Fitting a helical minibinder to the ATP-binding domain of a plant RNA helicase

A surface that mixes nonpolar and charged side chains poses two problems at once: a binder must fit the nonpolar parts closely enough to exclude water, yet avoid burying charges without partners. The site considered here is such a surface, formed by helices and loops in the helicase ATP-binding domain of DEAD-box ATP-dependent RNA helicase 11 from Arabidopsis thaliana.

The target sequence is: IPILLAERDLMACAQTGSGKTAAFCFPIISGIMKDQHVERPRGSRAVYPFAVILSPTRELACQIHDEAKKFSYQTGVKVVVAYGGTPIHQQLRELERGCDILVATPGRLNDLLERARVSMQMIRFLALDEADRMLDMGFEPQIRKIVEQMDMPPRGVRQTMLFSATFPSQIQRLAADFMSNYIFL

The starting minibinder, of 84 residues, is: SSEPYRRATELFYFLLYYLKTQGTPEEVEREMRELMDAVGGNVRLARLFIFAVRSYIEENRGQIDPENAKLVEELLDELERFIQ

Computed backbone of the complex, before any changes:
């Protein structure tokens, strides 16, 4: 029974960033460490992260990024953050140096995808942090575009982790659409 | 090899579940011993695991049974000594 948990999707009831950050950072980072030799496409200006973590705000995205860098210490796993409300060129420059885990707000990630500077094609891990808050802020269209319309590997192929304090019908529908055979914590 | 990573991830999820529920302490102890054997010389994976579980406990301490937290913390201390 425990042996079947490792690659399952995860739905968790949680608030705040740091405690639940561990819940998705460990499986993501260990998963990337396991398969370090996976080659990524060349001949494009786009980066191809293995993981994307969506967050409702700049502040939470930065917090997740800072925590994820602590977890990734000495692993070789590169973590980059992208958010709106600031000029995009610094974030583009950082992305060009390499990115394994992209922590982003939905609007800025959509902008990077539309510019063909990030591709979802190699994603193996998707985390939605504070999912109910992202929906309350009106991000559902942007999230669905990222997950369903940008060549991200589908549910059942990628591992999806959804963290939310509440589970209204909107969250339940999102989980049904984005996840399969998940563990509820 | 991928075996230590799979085992560590499975135990990680199990511990998160155990810490929030009234699981079986004997199973936790058994799984930790098996992890110690499976980790072998993969010190980086073991350190990541220890850091992650400790971080989770600290952030969620008010929502975790203190006896469950104490057991897991003692087992993490043992793992940390094992990899030194």
């Amino acid at each position: 029974i425990p042996i079947l948990l490792a690659e399952r999707d995860l739905m968790a009831c949680a608030q705040t960033g740091s405690g639940k950050t561990a819940a998705f950072c460990f499986p993501i980072i260990s998963g990337i460490m396991k398969d370090q030799h996976v080659e990524r496409p060349r001949g494009s200006r786009a980066v191809y992260p293995f993981a994307v973590i969506l967050s409702p705000t700049r502040e939470l995205a930065c917090q997740i990024h800072d925590e994820a860098k602590k977890f990734s210490y000495q692993t070789g796993v590169k973590v980059v953050v992208a958010y709106g409300g600031t000029p995009i060129h610094q974030q583009l420059r950082e992305l060009e140096r390499g990115c394994d885990i992209l922590v982003a707000t939905p609007g800025r990630l959509n902008d990077l995808l539309e510019r063909a500077r990030v591709s979802m094609q190699m994603i193996r891990f998707l985390a939605l942090d504070e999912a109910d808050r992202m929906l309350d802020m009106g991000f559902e269209p942007q999230i669905r575009k990222i997950v369903e319309q940008m060549d991200m590997p589908p549910r059942g192929v990628r591992q999806t982790m959804l963290f939310s304090a509440t589970f209204p019908s909107q969250i339940q529908r999102l989980a049904a659409d984005f996840m399969s055979n998940y563990i509820f914590l | 090899s991928s075996e230590p990573y799979r085992r560590a991830t499975e135990l990680f999820y199990f511990l998160l579940y155990y810490l929030k529920t009234q699981g079986t302490p004997e199973e936790v102890e058994r799984e930790m011993r098996e992890l110690m054997d499976a980790v072998g010389g993969n010190v980086r994976l073991a350190r990541l695991f220890i850091f992650a579980v400790r971080s989770y406990i600290e952030e969620n301490r008010g929502q975790i049974d203190p006896e469950n937290a104490k057991l897991v913390e003692e087992l993490l201390d043992e793992l940390e000594r094992f990899i030194q």

All structures, and all judgements of whether binding rises, falls or holds, come from computation rather than measurement. Each variant is made from, and compared with, the best design so far, called the reference. The starting design is the first reference and meets the target mainly through helices 1 and 3. Mutated residues always belong to the binder.

The first variant combines Y5E, R6V and A52L. On helix 1, Y5 lies against target S30, M33 and K34, and R6 grazes target I3 and A6; on helix 3, A52 meets target F26 and F71. Predicted affinity decreases sharply, and no reliable binding pose emerges. Leucine may be too large beside the two rings, although losing the tyrosine could matter as much.

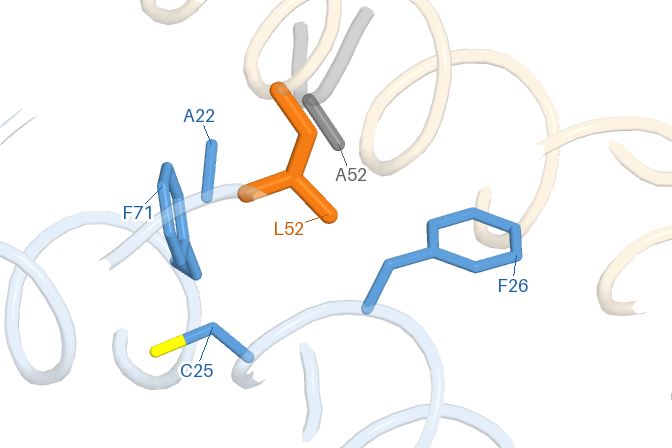
A52L beside target A22, C25, F26 and F71, with the old side chain gray, the new one orange and target residues blue. Throughout, dashed lines are the polar contacts of just the one model drawn; the discussion ignores those that don't recur across predictions.

The second variant carries F14Y, L45Y and F51Q. F14 on helix 1 brushes target L5, while on helix 3 L45 rests on target F26 and F51 on target K70 and F71. This design is predicted to bind far worse. Y14 gains packing and Q51 hydrogen-bonds to the backbone of target K70, but Y45 leaves F26 for target S30 and M33, and binder A52 loses F71. The new contacts apparently cannot compensate for poorer coverage of the target's rings.

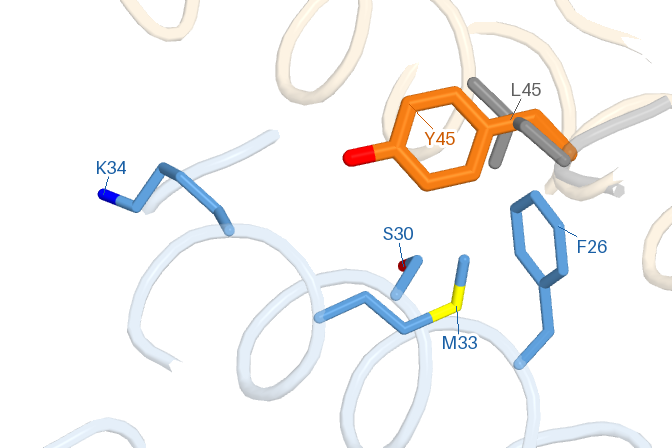
L45Y with target F26, S30, M33 and K34.

E10R, L48Y and Y56F come next. E10 on helix 1 contacts target P2, I3 and A6; on helix 3, L48 sits among target F26, I29, S30 and F71, and Y56 skims target G19 and A22. The mutations are predicted to destabilize the complex severely, leaving its geometry uncertain. Burying a hydroxyl at position 48 is one possible cost, and reversing the charge at position 10 another.

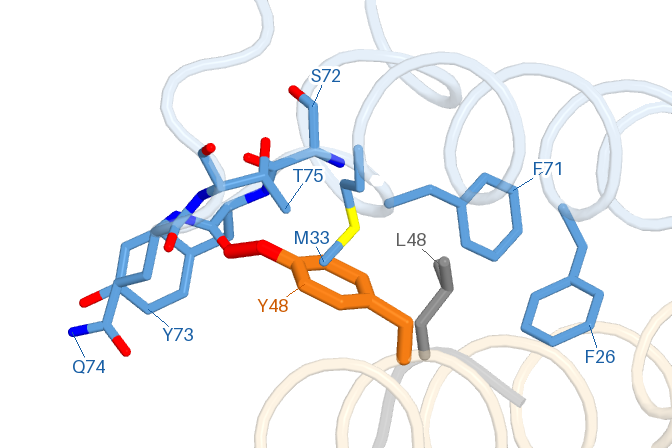
L48Y near target F26, M33, F71 and T75.

Another variant pairs E27Q, on helix 2 and without lasting target contact, with F51Y, at the ring lying against target K70 and F71. Predicted affinity decreases. Y51 keeps both neighbours and adds a hydrogen bond to target E67, and further hydrogen bonds appear elsewhere, while binder Y13 loses target L5. These contacts do not readily explain the decline.

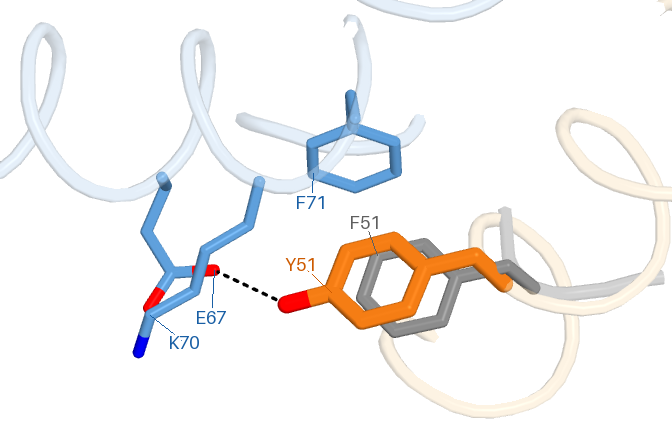
F51Y with target E67, K70 and F71.

E10Y and F49W enlarge the glutamate beside target P2, I3 and A6 and a helix 3 ring that touches target F26. By the model, this variant is much less likely to bind. It has no dependable pose, so crowding by either larger side chain remains a conjecture.

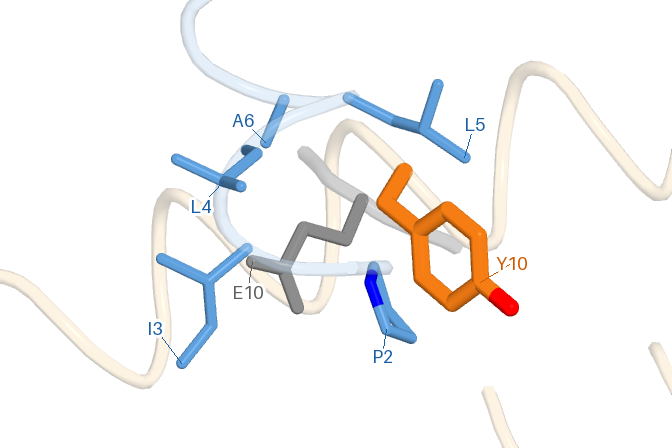
E10Y alongside target residues P2 to A6.

L48H and Y56L replace the leucine that contacts target F26, I29, S30 and F71 and the tyrosine just reaching target G19 and A22. The pair is predicted to be highly damaging, and the binder cannot be placed with confidence. As with tyrosine, a ring bearing polar atoms may suit the largely nonpolar surroundings of position 48 poorly, though both variants also alter position 56.

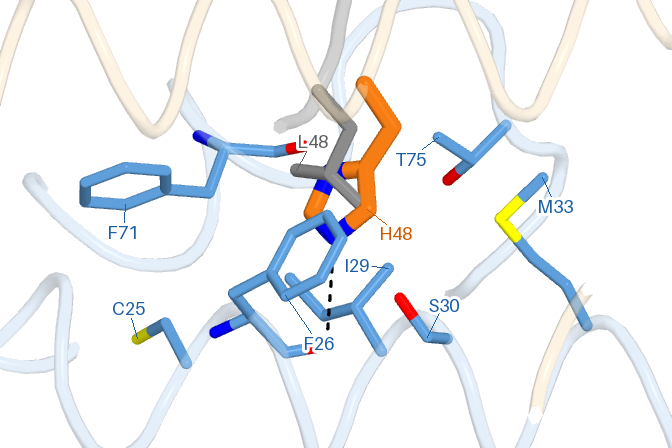
L48H among target F26, I29, S30, M33 and F71.

Y5F removes a hydroxyl beside target S30, M33 and K34, while F12H changes the helix 1 ring covering target A22, A23, F26 and P27. Predicted binding is far worse, with no well-defined complex. Histidine would find no polar side chain in that patch, which suggests an uncompensated loss of hydration, but Y5F may contribute.

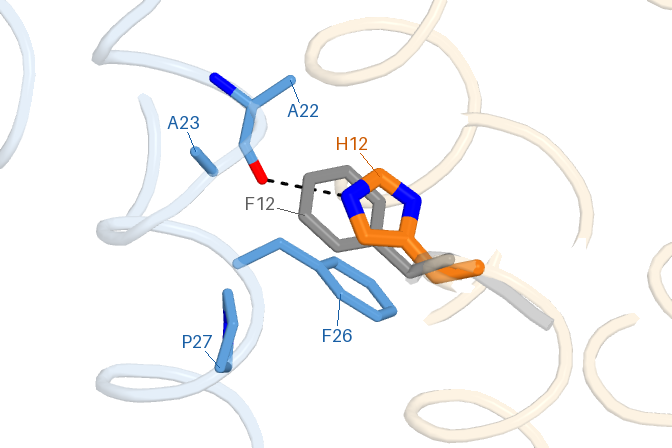
F12H against target A22, A23, F26 and P27.

Q22K alters a loop residue without steady target contact, and the accompanying L45F alters the leucine on target F26. Together they are predicted to destabilize the complex strongly. F45 touches target S30 instead of F26, and binder Y5 loses target M33, as happened with tyrosine at position 45. Hydrophobicity alone therefore seems insufficient there; shape probably matters too.

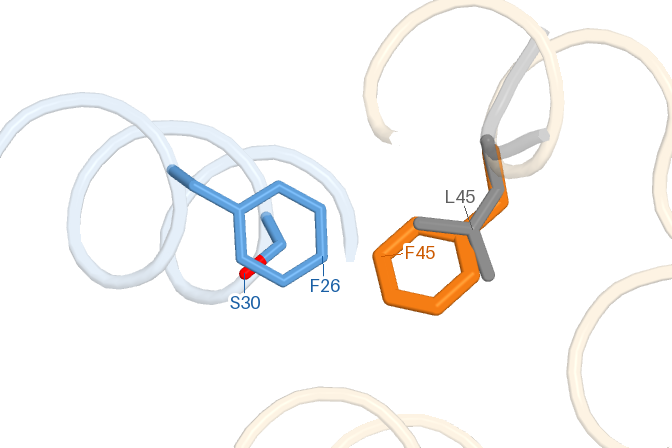
L45F with target F26 and S30.

The next set is F12I, R44N and F49Y. F12 covers target A22, A23, F26 and P27, R44 on helix 3 lightly touches target M33 and Q74, and F49 adjoins target F26. A large decrease in predicted affinity follows, and the pose is unresolved. Isoleucine may lack the reach of the ring it replaces, or the added hydroxyl may be unwelcome near F26.

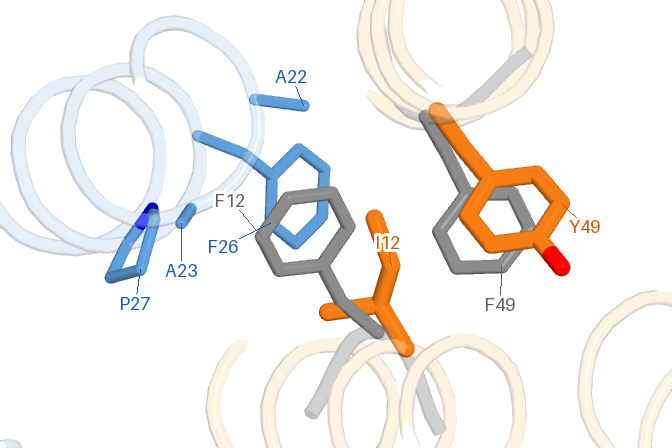
F12I and F49Y with target A22, A23, F26 and P27.

R6M and A52Y change the arginine grazing target I3 and A6 and the alanine facing target F26 and F71. The model finds binding much less likely and offers no reliable arrangement. Both larger residues tried at position 52 thus accompany a lost pose, consistent with limited room, although position 6 changes in both cases.

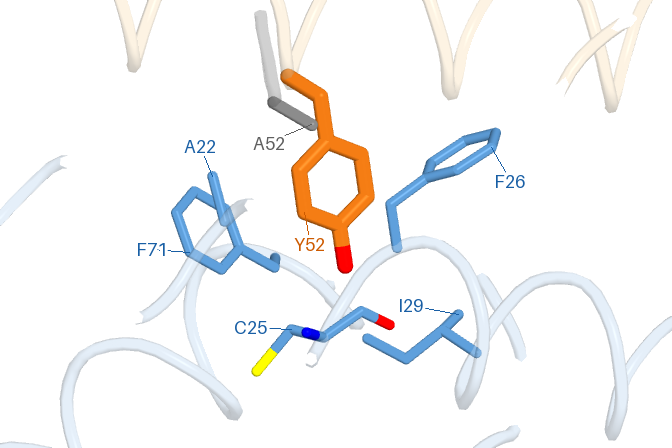
A52Y near target A22, C25, F26, I29 and F71.

K20H and S55R replace a helix 1 lysine with no persistent target contact and a helix 3 serine that scarcely reaches target A22 and F71. This variant is predicted to bind better and becomes the reference, with both mutations carried forward. H20 makes no steady contact, whereas R55 lies against A22 and F71 and forms a salt bridge with target E67, despite the nearby positive charge of target K70. The longer side chain at position 55 is the likelier source of the gain.

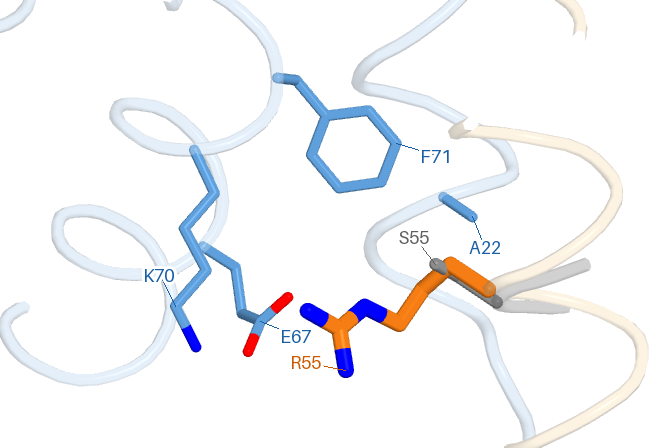
S55R with target A22, E67, K70 and F71.

On this reference, F14A shortens a residue now out of steady contact, and L45R replaces the leucine on target F26. The combination is predicted to be very damaging. R45 hydrogen-bonds to target S30 but gives up F26, while binder T9 loses its own hydrogen bond to S30 and binder Y5 loses target M33. Every replacement of L45 has surrendered F26, a plausible common cause.

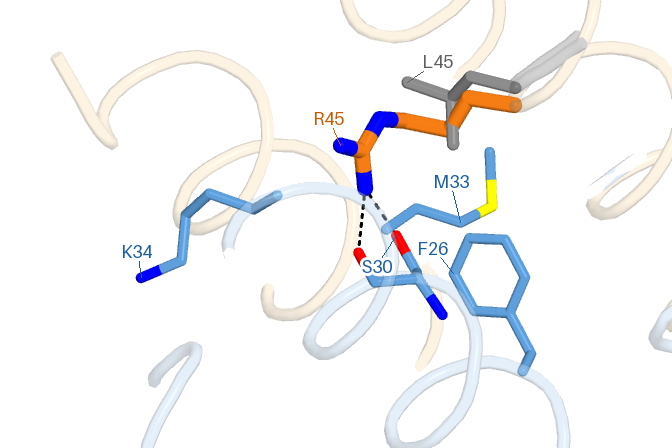
L45R beside target F26, S30, M33 and K34.

S2T and Y56R affect a loop serine touching target K34 and the tyrosine skimming target G19 and A22. Predicted affinity decreases steeply, and no convincing pose remains. The reference's modest contacts at these positions do not explain so large an effect.

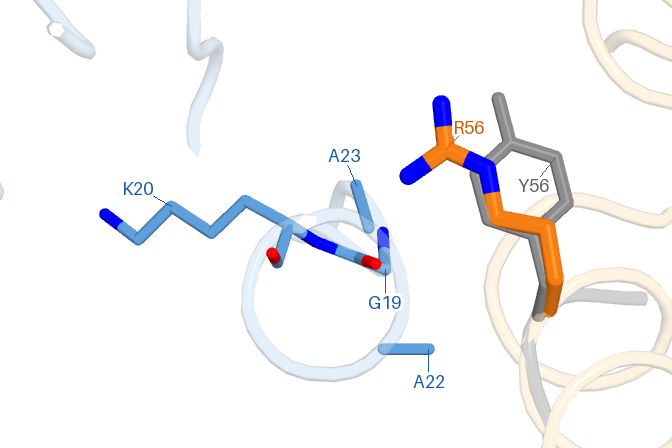
Y56R, laid onto the reference's pose, with target G19, K20, A22 and A23.

E10M, R47Q and N60H are then introduced together. In the reference, E10 contacts target A6; on helix 3, R47 brushes target Q74 and N60 hydrogen-bonds to the backbone of target G19. The variant is predicted to bind much worse. M10 adds contact with target I3, but Q47 has no steady partner and H60 merely rests against G19. The lost hydrogen bond may outweigh the extra packing.

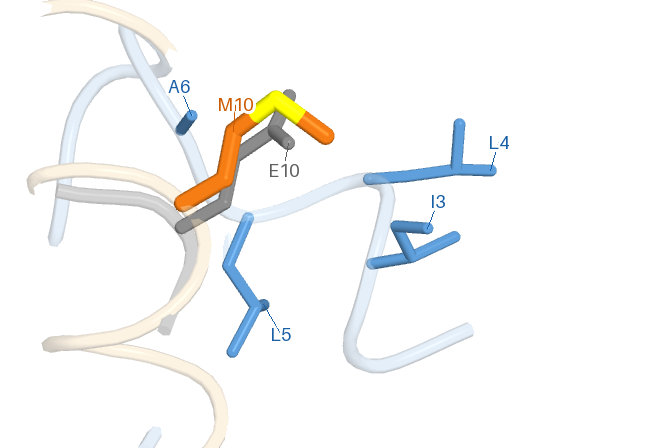
E10M with target I3, L4, L5 and A6.

A further variant combines E27R, L48F and R55I. E27 has no steady target partner, L48 contacts target F26, I29, S30 and F71, and R55 touches target A22 and F71 while pairing with E67. The set is predicted to be advantageous, and all three mutations enter the reference. F48 keeps F26, I29 and S30 and trades F71 for target M33 and T75; I55 lies against target K70 and F71, and R27 stays out of contact. Broader nonpolar coverage without a polar ring atom, together with relief of repulsion from K70, may repay the lost salt bridge, though no mutation is tested alone.

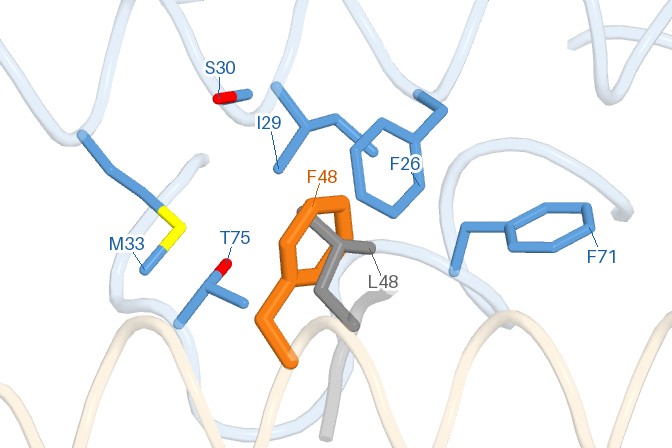
L48F among target F26, I29, S30, M33, F71 and T75.

E34R, at a helix 2 position without steady target contact, is paired with I55R, which returns arginine to the position touching target K70 and F71. The pair is predicted to destabilize the complex greatly, so the reference stands. R55 keeps both contacts but brings its charge near K70 without regaining the bridge to target E67, and binder E59 loses its salt bridge with K70. Arginine here may be useful only when it reaches an acidic partner, although an effect of E34R cannot be excluded.

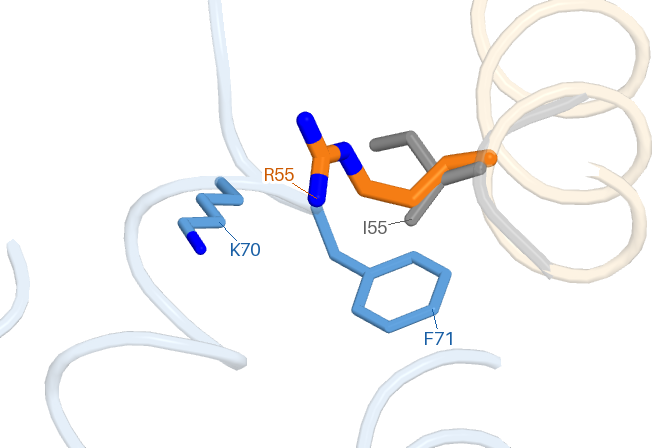
I55R with target K70 and F71.

The best design overall carries K20H, E27R, L48F and S55I relative to the start. It is predicted to bind far better than the starting design, with a confidently modelled interface.

Its sequence is: SSEPYRRATELFYFLLYYLHTQGTPERVEREMRELMDAVGGNVRLARFFIFAVRIYIEENRGQIDPENAKLVEELLDELERFIQ

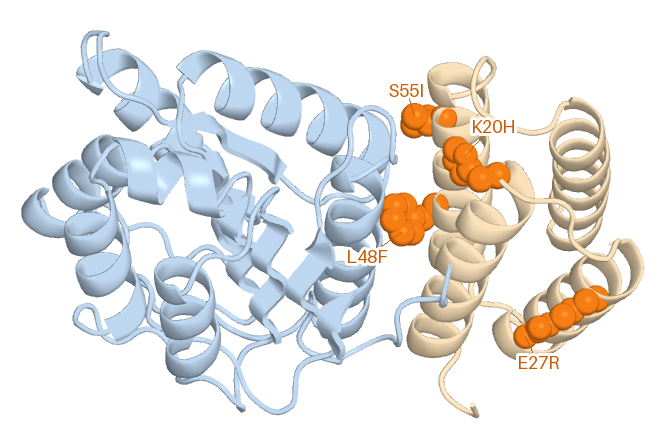
The whole final complex, with the target pale blue, the binder pale orange and side chains that differ from the start as orange spheres.

The predictions favor a binder that surrounds target F26 with closely fitted, mostly nonpolar side chains: A8, T9 and F12 from helix 1, and F48, F49 and A52 from helix 3. Binder Y5 and Y13 extend this face toward target M33 and A23, respectively. Because mutations always come in groups, preferences at single positions are inferences. They point to phenylalanine at binder positions 12, 48 and 49, a small residue at 52, and leucine at 45, even though L45 is not among the final design's contacts. At the charged edge, the predictions favor isoleucine at 55 against target K70 and F71, with binder E59 pairing with K70. They disfavor polar groups around F26, extra bulk at 45 or 52, an unpaired positive charge beside K70, and hydrogen bonds gained at the expense of nonpolar packing.